A tryptophan set among prolines marked one loop of the site on the target, 17-beta-estradiol 17-dehydrogenase from Asteraceae. The binder was an 83-residue minibinder. Every structure and binding outcome described here was predicted by computation, and none was measured.

Target sequence: MDACFPRGIWPPNLCSLRIGKLKKPILEWGPQNFPISLVELSLYGGEDGVSSCSELSLLLPSSLTSLQISGFEKLESVSMGLQHLTSLQHLNFWNCPNLKKVSDLQHLTSLQDLSFINCPSLKELSHPQPHTSLQQLSFDRCPNMMDLPEMILPSLFRLEIGGNCPKLKERWSKSGSHWPLISHIPCIYIW

Starting binder: MLSEAEERERLDAMQRDRKPDYEPDEEATLLRLEVDGEVFVFKVRELPGGRVKVAAHVLDDPDSAVIFETTEAGFREYLRALQ

The predicted pose of the binder on its target:
């Protein structure tokens, strides 16, 4: 196995790991034995052939509190592969150009922050039940995103809609048809 | 209410590309190690509390970087295990 480290071993007391642009696609990696100390993981996929998060599941240790999934050009959906991350507090998707749908977040029982940055194809975030821990939901440069999952809105503390999110702004700004569903949120930040 | 500068800083953070961005600086220690016929370069920066931030890459492919944080003692044991 010639994963991201020599001889497939990891430093003792590893707590944070960022895996960048790789010659070997992540799909060719085998199971990894990360130390329990690993709490922050950032994966940058590039030209990797990953089309769903279930293909990454062996790289996602249950000790994680923070996960960033960035630059996976073929990632189209998140529906499985994250269910074991019961300690995860921060989940970020950055620069995933073909990501269209995110669902199956009910198992992320510690999740506090969910953000999407520069996900131009993202259209759907599905959560048909309340989420007891989620505090912050953020979008930036997500031009095709229009609907928010209404069942999670009552418990939110912060909603951020940044640049180039015209469909979200039209529906959810103060002048939008759905403002009453978010007007209770203490921190609303819409650019 | 956030100030204009605070709003700009938050927006920039939301828009920042998250690819590996560890850049060498003049305070980083550089190490080379051959492991099983491949030469790795380690760029090591000391952090408070006896920790280190390390950027590791194959000599001939610097874009294939792995960036990690561990203890100084843990990193030293790791290097011994590779030799």
């Amino acid at each position: 196995m010639d994963a991201c480290f020599p001889r497939g071993i990891w430093p003792p007391n590893l707590c944070s790991l960022r895996i960048g642009k790789l010659k070997k696609p992540i799909l060719e990696w085998g199971p990894q034995n990360f130390p329990i100390s690993l709490v922050e993981l950032s994966l940058y996929g590039g030209e990797d052939g990953v089309s769903s998060c279930s293909e990454l599941s062996l790289l996602l240790p249950s000790s994680l509190t923070s996960l960033q999934i960035s630059g996976f050009e073929k990632l189209e959906s998140v529906s499985m592969g994250l269910q074991h991350l019961t300690s995860l507090q921060h989940l970020n998707f950055w620069n995933c150009p073909n990501l269209k749908k995110v669902s199956d977040l009910q198992h992320l029982t510690s999740l506090q922050d969910l953000s999407f940055i520069n996900c131009p194809s993202l259209k759907e975030l599905s959560h048909p039940q309340p989420h007891t821990s989620l505090q912050q939901l953020s979008f930036d440069r997500c031009p095709n995103m229009m609907d928010l999952p209404e069942m999670i809105l009552p418990s939110l503390f912060r909603l951020e809609i940044g640049g180039n999110c015209p469909k979200l702004k039209e529906r959810w700004s103060k002048s939008g048809s759905h403002w009453p569903l978010i007007s209770h949120i203490p921190c609303i930040y819409i650019w | 209410m956030l100030s204009e500068a605070e709003e700009r800083e938050r927006l920039d953070a939301m828009q920042r590309d998250r690819k590996p961005d560890y850049e060498p600086d003049e305070e980083a220690t550089l190490l080379r190690l051959e492991v099983d016929g491949e030469v790795f370069v380690f760029k090591v920066r000391e952090l408070p509390g006896g920790r280190v931030k390390v950027a590791a890459h194959v000599l001939d492919d610097p874009d294939s970087a792995v960036i990690f944080e561990t203890t100084e003692a843990g990193f030293r044991e790791y290097l011994r295990a590779l030799q």

The binder's fourth strand paired with the target backbone between Cys15 and Gly20. Its second helix lay against the target loop bearing that tryptophan, Trp10, while its first helix reached toward target Trp94 and Asp140. Each variant was compared with the working design, the best one found up to that point.

## Position 51

Lysine in place of the binder's Arg51 was predicted to make no real difference. From the third strand, the arginine only grazed target Asn13 and Cys15, and the lysine grazed Cys15 alone. Trading one positive side chain for another at the fringe probably disturbed little. The starting binder remained the working design.

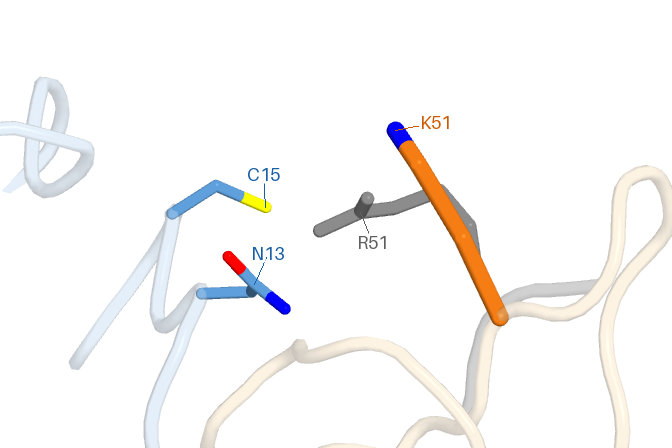
Lysine (orange) in place of binder Arg51 (gray), with target Asn13 and Cys15 in blue. The close-ups each come from a single predicted structure, whose polar contacts are dashed; some don't hold up in repeat predictions, and the text doesn't count them.

## Position 35

With tryptophan in place of Val35, the binder was predicted to bind worse. The valine, in the first strand, rested against target Pro6 and Arg7, whereas the tryptophan met only Arg7. Its large ring may have been unable to settle where the compact valine fitted, and valine was retained.

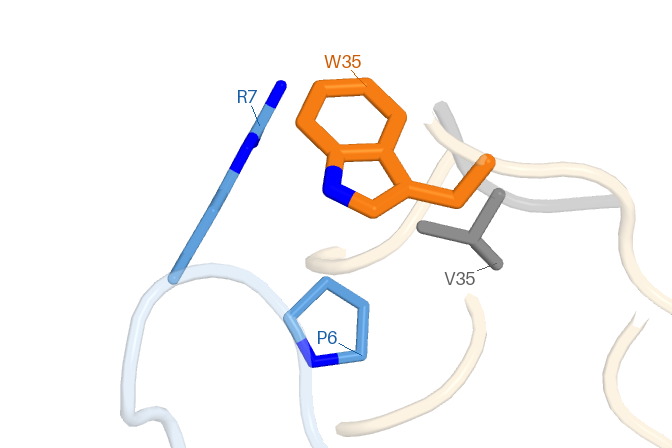
Tryptophan in place of binder Val35, beside target Pro6 and Arg7.

## Position 57

Isoleucine in place of the binder's His57 brought a predicted gain. Neither residue, in the third strand, held a steady contact with the target, but the pose shifted. Binder Ala56 came against target Phe5, and binder Asp60 and Asp61 formed hydrogen bonds with target Lys23. Binder Asp21 lost its salt bridge to target Arg18, and binder Val66 left target Cys4.

Isoleucine suits strands, so it may have acted indirectly by altering how the sheet sat against the target. This variant became the working design.

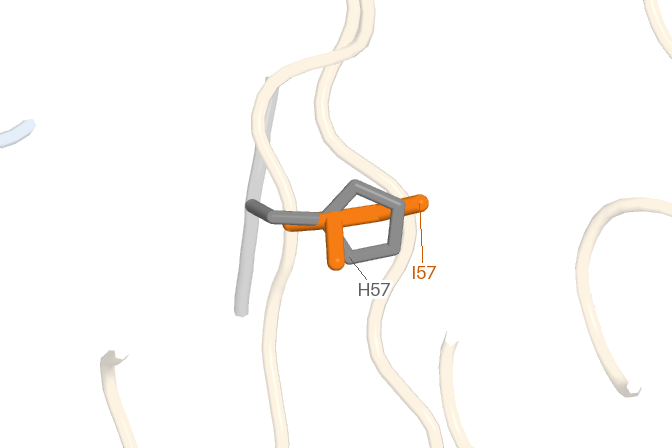
Isoleucine in place of binder His57, with no target residue near enough to draw.

## Position 69

Leucine in place of the binder's Glu69 was predicted to be tolerated, without benefit, and was not kept. Both residues made backbone hydrogen bonds from the fourth strand to target Cys15 and Ser16, and leucine extended the packing from Cys15 to Ser16 as well. The main chain seemed to matter more here than the side chain's charge.

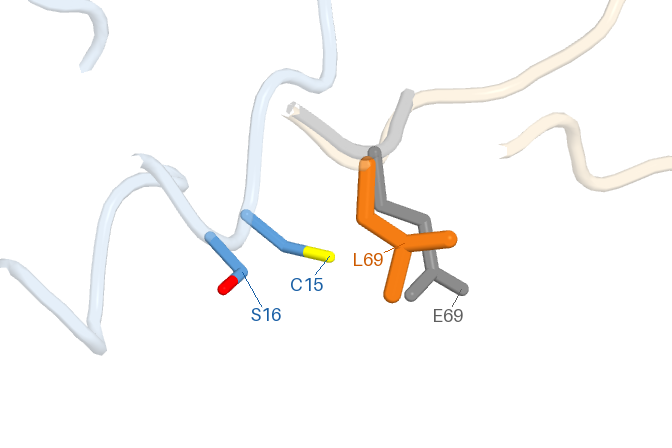
Leucine in place of binder Glu69, alongside target Cys15 and Ser16.

## Position 74

Isoleucine in place of the binder's Gly74 caused a large predicted loss and was discarded. The glycine, in the second helix, lay just within reach of target Pro11 and Pro12. The variant could not be placed reliably on the target. A branched side chain probably filled the clearance that had let the helix approach those rigid prolines.

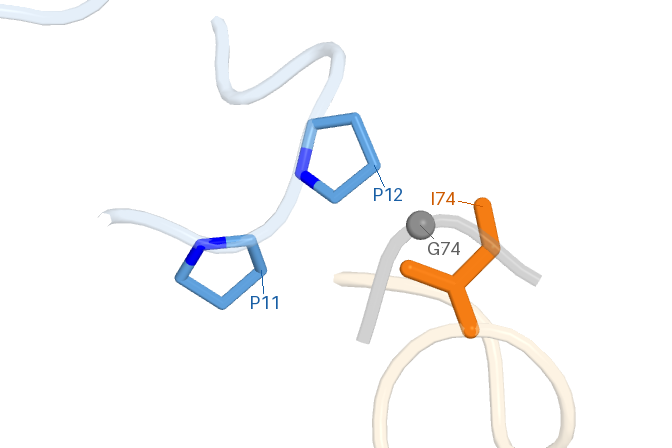
Isoleucine in place of binder Gly74, with target Pro11 and Pro12.

## Position 51 again

Lysine in place of Arg51, now in the binder carrying Ile57, was expected neither to help nor to hurt. As before, glancing contact with target Asn13 and Cys15 shrank to Cys15 alone, consistent with a peripheral position. The working design kept its arginine.

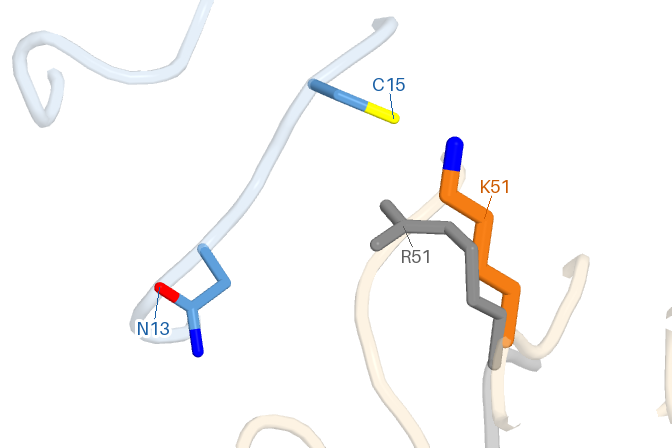
Lysine in place of binder Arg51, near target Asn13 and Cys15.

## Position 82

Phenylalanine in place of the binder's Leu82 left predicted binding about the same. At the end of the second helix, leucine had packed against target Pro6 and Ile9 and made a backbone hydrogen bond to Arg7. Phenylalanine held no steady contact, which suggested that these interactions were dispensable. The change was not adopted.

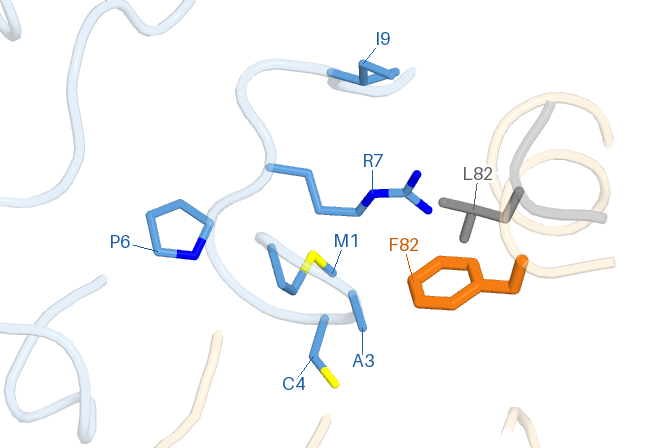
Phenylalanine in place of binder Leu82, with target residues including Pro6, Arg7 and Ile9.

## Position 65

Proline in place of the binder's Ala65 was predicted to be tolerated, with no advantage. Proline lacks an amide hydrogen, and the fourth strand's backbone pairing with target Gly20 gave way to a backbone hydrogen bond to target Tyr44. Binder Asp60 and Asp61 lost their bonds to target Lys23.

Meanwhile the first helix gained packing against target Tyr189 and Trp191, though binder Arg10 approached the like-charged target Arg158. These effects may have cancelled, and alanine stayed.

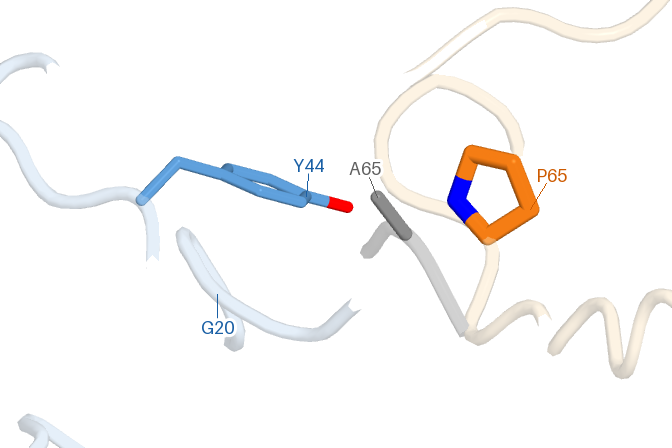
Proline in place of binder Ala65, with target Gly20 and Tyr44.

## Position 81

Tryptophan in place of the binder's Ala81 gave neither a predicted gain nor a loss. The alanine, in the second helix, only brushed target Arg7 and Ile9. Tryptophan packed against both, but binder Leu82 lost its contact with Ile9, so the ring appeared mainly to take over its neighbour's surface. It was not carried forward.

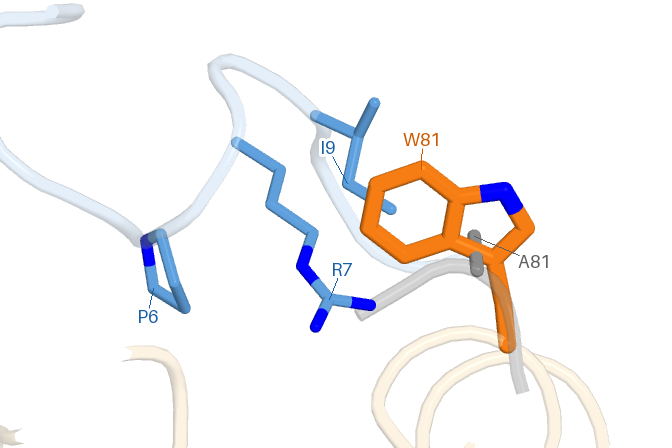
Tryptophan in place of binder Ala81, near target Pro6, Arg7 and Ile9.

## Position 78

Valine in place of the binder's Tyr78 was predicted to be severely damaging. From the second helix, the tyrosine had spread across target Ile9, Trp10 and Pro11, and without it no dependable pose emerged. Valine was probably too short to cover this nonpolar patch, and it is also a poor helix former. Tyrosine remained.

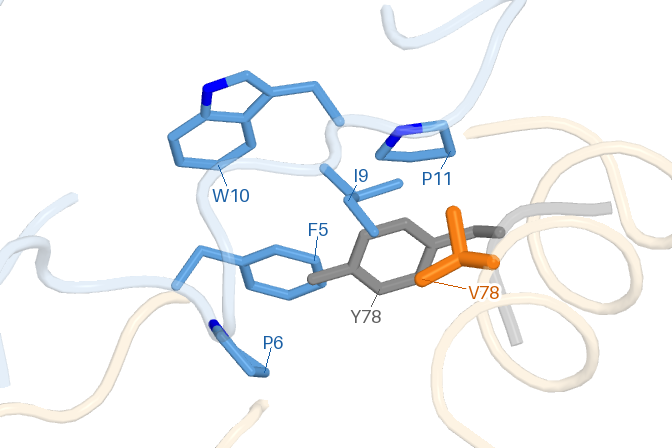
Valine in place of binder Tyr78, with target residues including Ile9, Trp10 and Pro11.

## Position 67

With glutamate in place of Ile67, the binder was predicted to bind about as well as before. Both residues, in the fourth strand, paired with the backbone of target Arg18 and lay against it, and the opposite charges produced no salt bridge. Binder Leu82 gained packing against target Arg7, while hydrogen bonds to target Gly20 and Lys23 disappeared. The working design was unchanged.

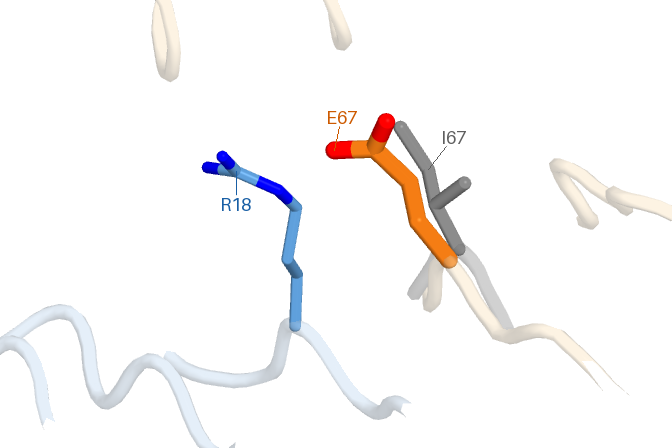
Glutamate in place of binder Ile67, beside target Arg18.

## Position 19

Isoleucine in place of the binder's Lys19 produced a large predicted gain. The lysine, in the loop after the first helix, had no steady partner, but isoleucine settled against target Arg18, Gly20 and Tyr44. An arginine's aliphatic stem, a glycine and an aromatic ring plausibly offered a better seat for a nonpolar side chain than for another positive charge.

Binder Arg18 also paired with the backbone of target Lys21, and binder Pro20 packed against target Lys21 and Tyr44, while binder Asp60 and Asp61 released target Lys23. The change joined Ile57 in the working design.

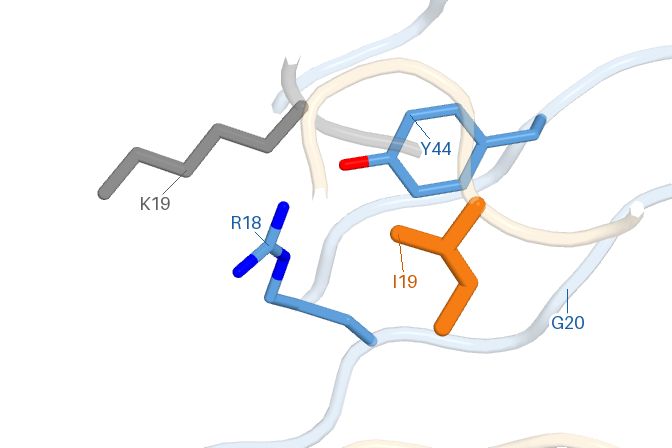
Isoleucine in place of binder Lys19, with target Arg18, Gly20 and Tyr44 and the old binder laid onto the new pose.

## Position 66

Glutamate in place of the binder's Val66 was expected to hurt greatly and was rejected. The fourth-strand valine had touched target Phe5 and Leu17, whereas glutamate kept only Phe5. The pose moved, and binder Ile19, Pro20 and Asp21 lost packing against target Gly20, Lys21 and Tyr44, respectively. The likely cause was the cost of pressing a charge against a hydrophobic surface.

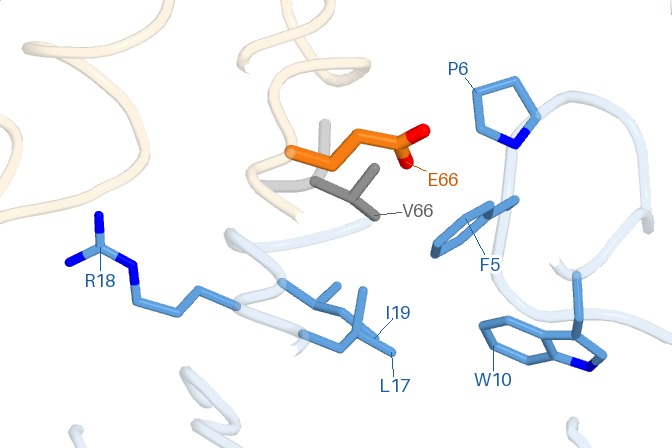
Glutamate in place of binder Val66, among target residues including Phe5, Trp10 and Leu17.

## Position 77

Aspartate in place of the binder's Glu77 was predicted to be neutral. Either acid, in the second helix, leaned on target Pro12, so the extra length of glutamate seemed unnecessary for that contact. The working design retained glutamate.

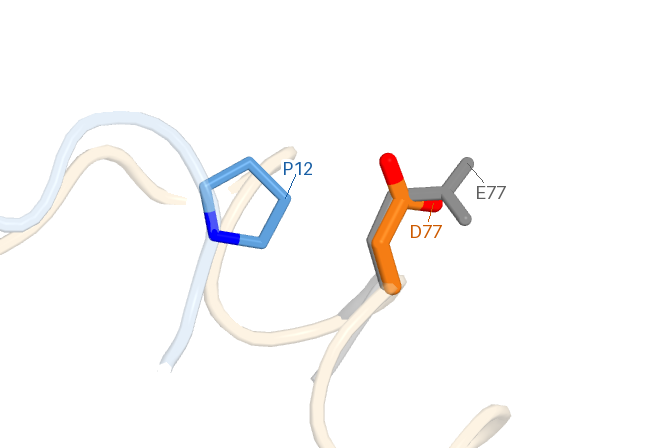
Aspartate in place of binder Glu77, next to target Pro12.

## Position 65 again

Glutamine in place of the binder's Ala65 led to a predicted loss and was dropped. The backbone bond to target Gly20 survived, but the pose shifted. Binder Asp60 and Asp61 returned to target Lys23, while binder Arg18, Ile19 and Pro20 lost contacts with target Gly20 and Lys21. Since compact proline had been tolerated, albeit before Ile19 arrived, the longer glutamine may have crowded that nearby loop.

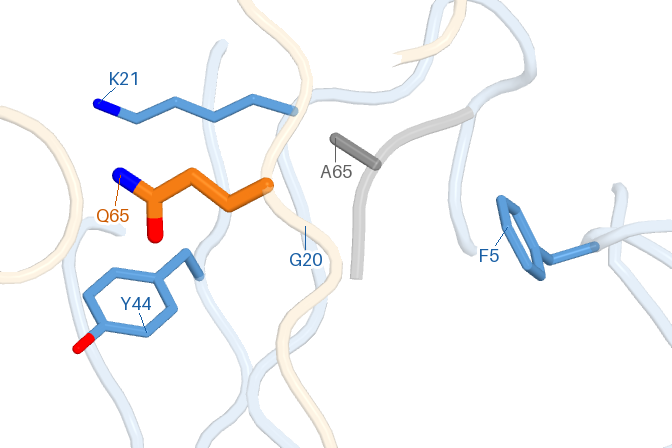
Glutamine in place of binder Ala65, with target Phe5, Gly20, Lys21 and Tyr44.

## Position 18

With proline in place of its Arg18, the binder was predicted to bind worse. The arginine, ending the first helix, had paired with the backbone of target Lys21 and packed against Gly20 and Lys23, despite the latter's like charge. Proline instead touched target Trp94 and made a backbone hydrogen bond to Tyr44.

In the shifted pose, the helix gained polar contacts with target Arg141 and Glu160, but binder Ile19, Pro20 and Asp21 lost contacts with target Gly20, Lys21 and Arg18. Proline's constrained backbone may have redirected the loop, and the change was not kept.

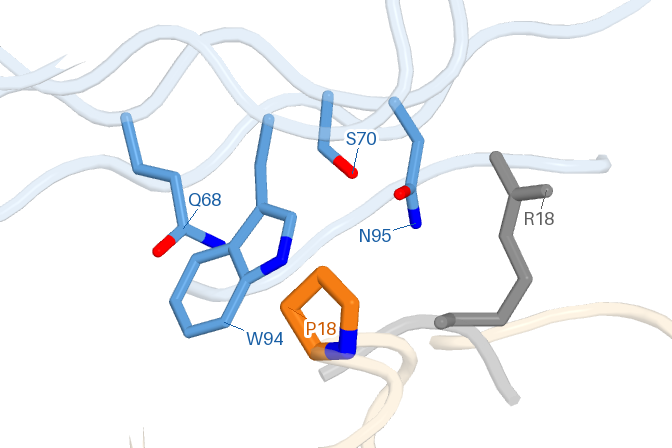
Proline in place of binder Arg18, with target Gln68, Ser70, Trp94 and Asn95 and the old binder laid onto the new pose.

## What the predictions favored

The best design carried isoleucine in place of both His57 and Lys19. It was predicted to bind far better than the starting binder, with a confidently modelled interface.

Final binder: MLSEAEERERLDAMQRDRIPDYEPDEEATLLRLEVDGEVFVFKVRELPGGRVKVAAIVLDDPDSAVIFETTEAGFREYLRALQ

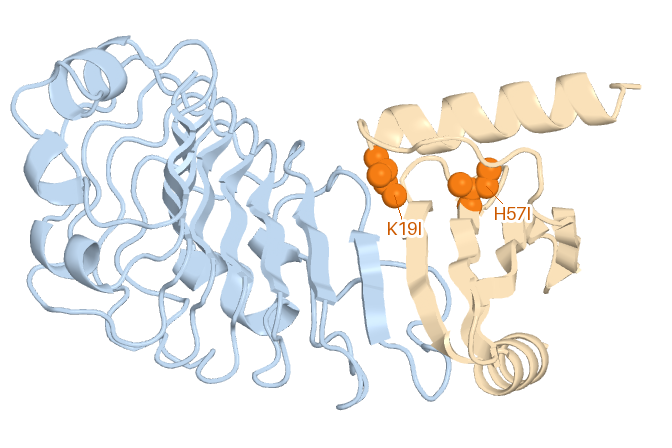
The whole final complex, with the target pale blue, the binder pale orange and the changed side chains, Ile19 and Ile57, as orange spheres.

The predictions favored a binder strand paired with the target backbone from Cys15 to Gly20, flanked by nonpolar packing. That meant a hydrophobic side chain at binder position 66 for target Phe5 and Leu17, and one at position 19 for target Arg18, Gly20 and Tyr44. Against the target's Trp10 loop, they favored a broad aromatic ring at binder position 78 and glycine at 74. Isoleucine at 57 was advantageous in the models, apparently indirectly.

Binder positions 51, 67, 69, 77, 81 and 82 accepted the changes tried without predicted benefit. The changes to avoid, by these predictions, were added bulk at binder positions 35 and 74, a negative charge at 66, a small side chain at 78, a long one at 65, and proline at 18.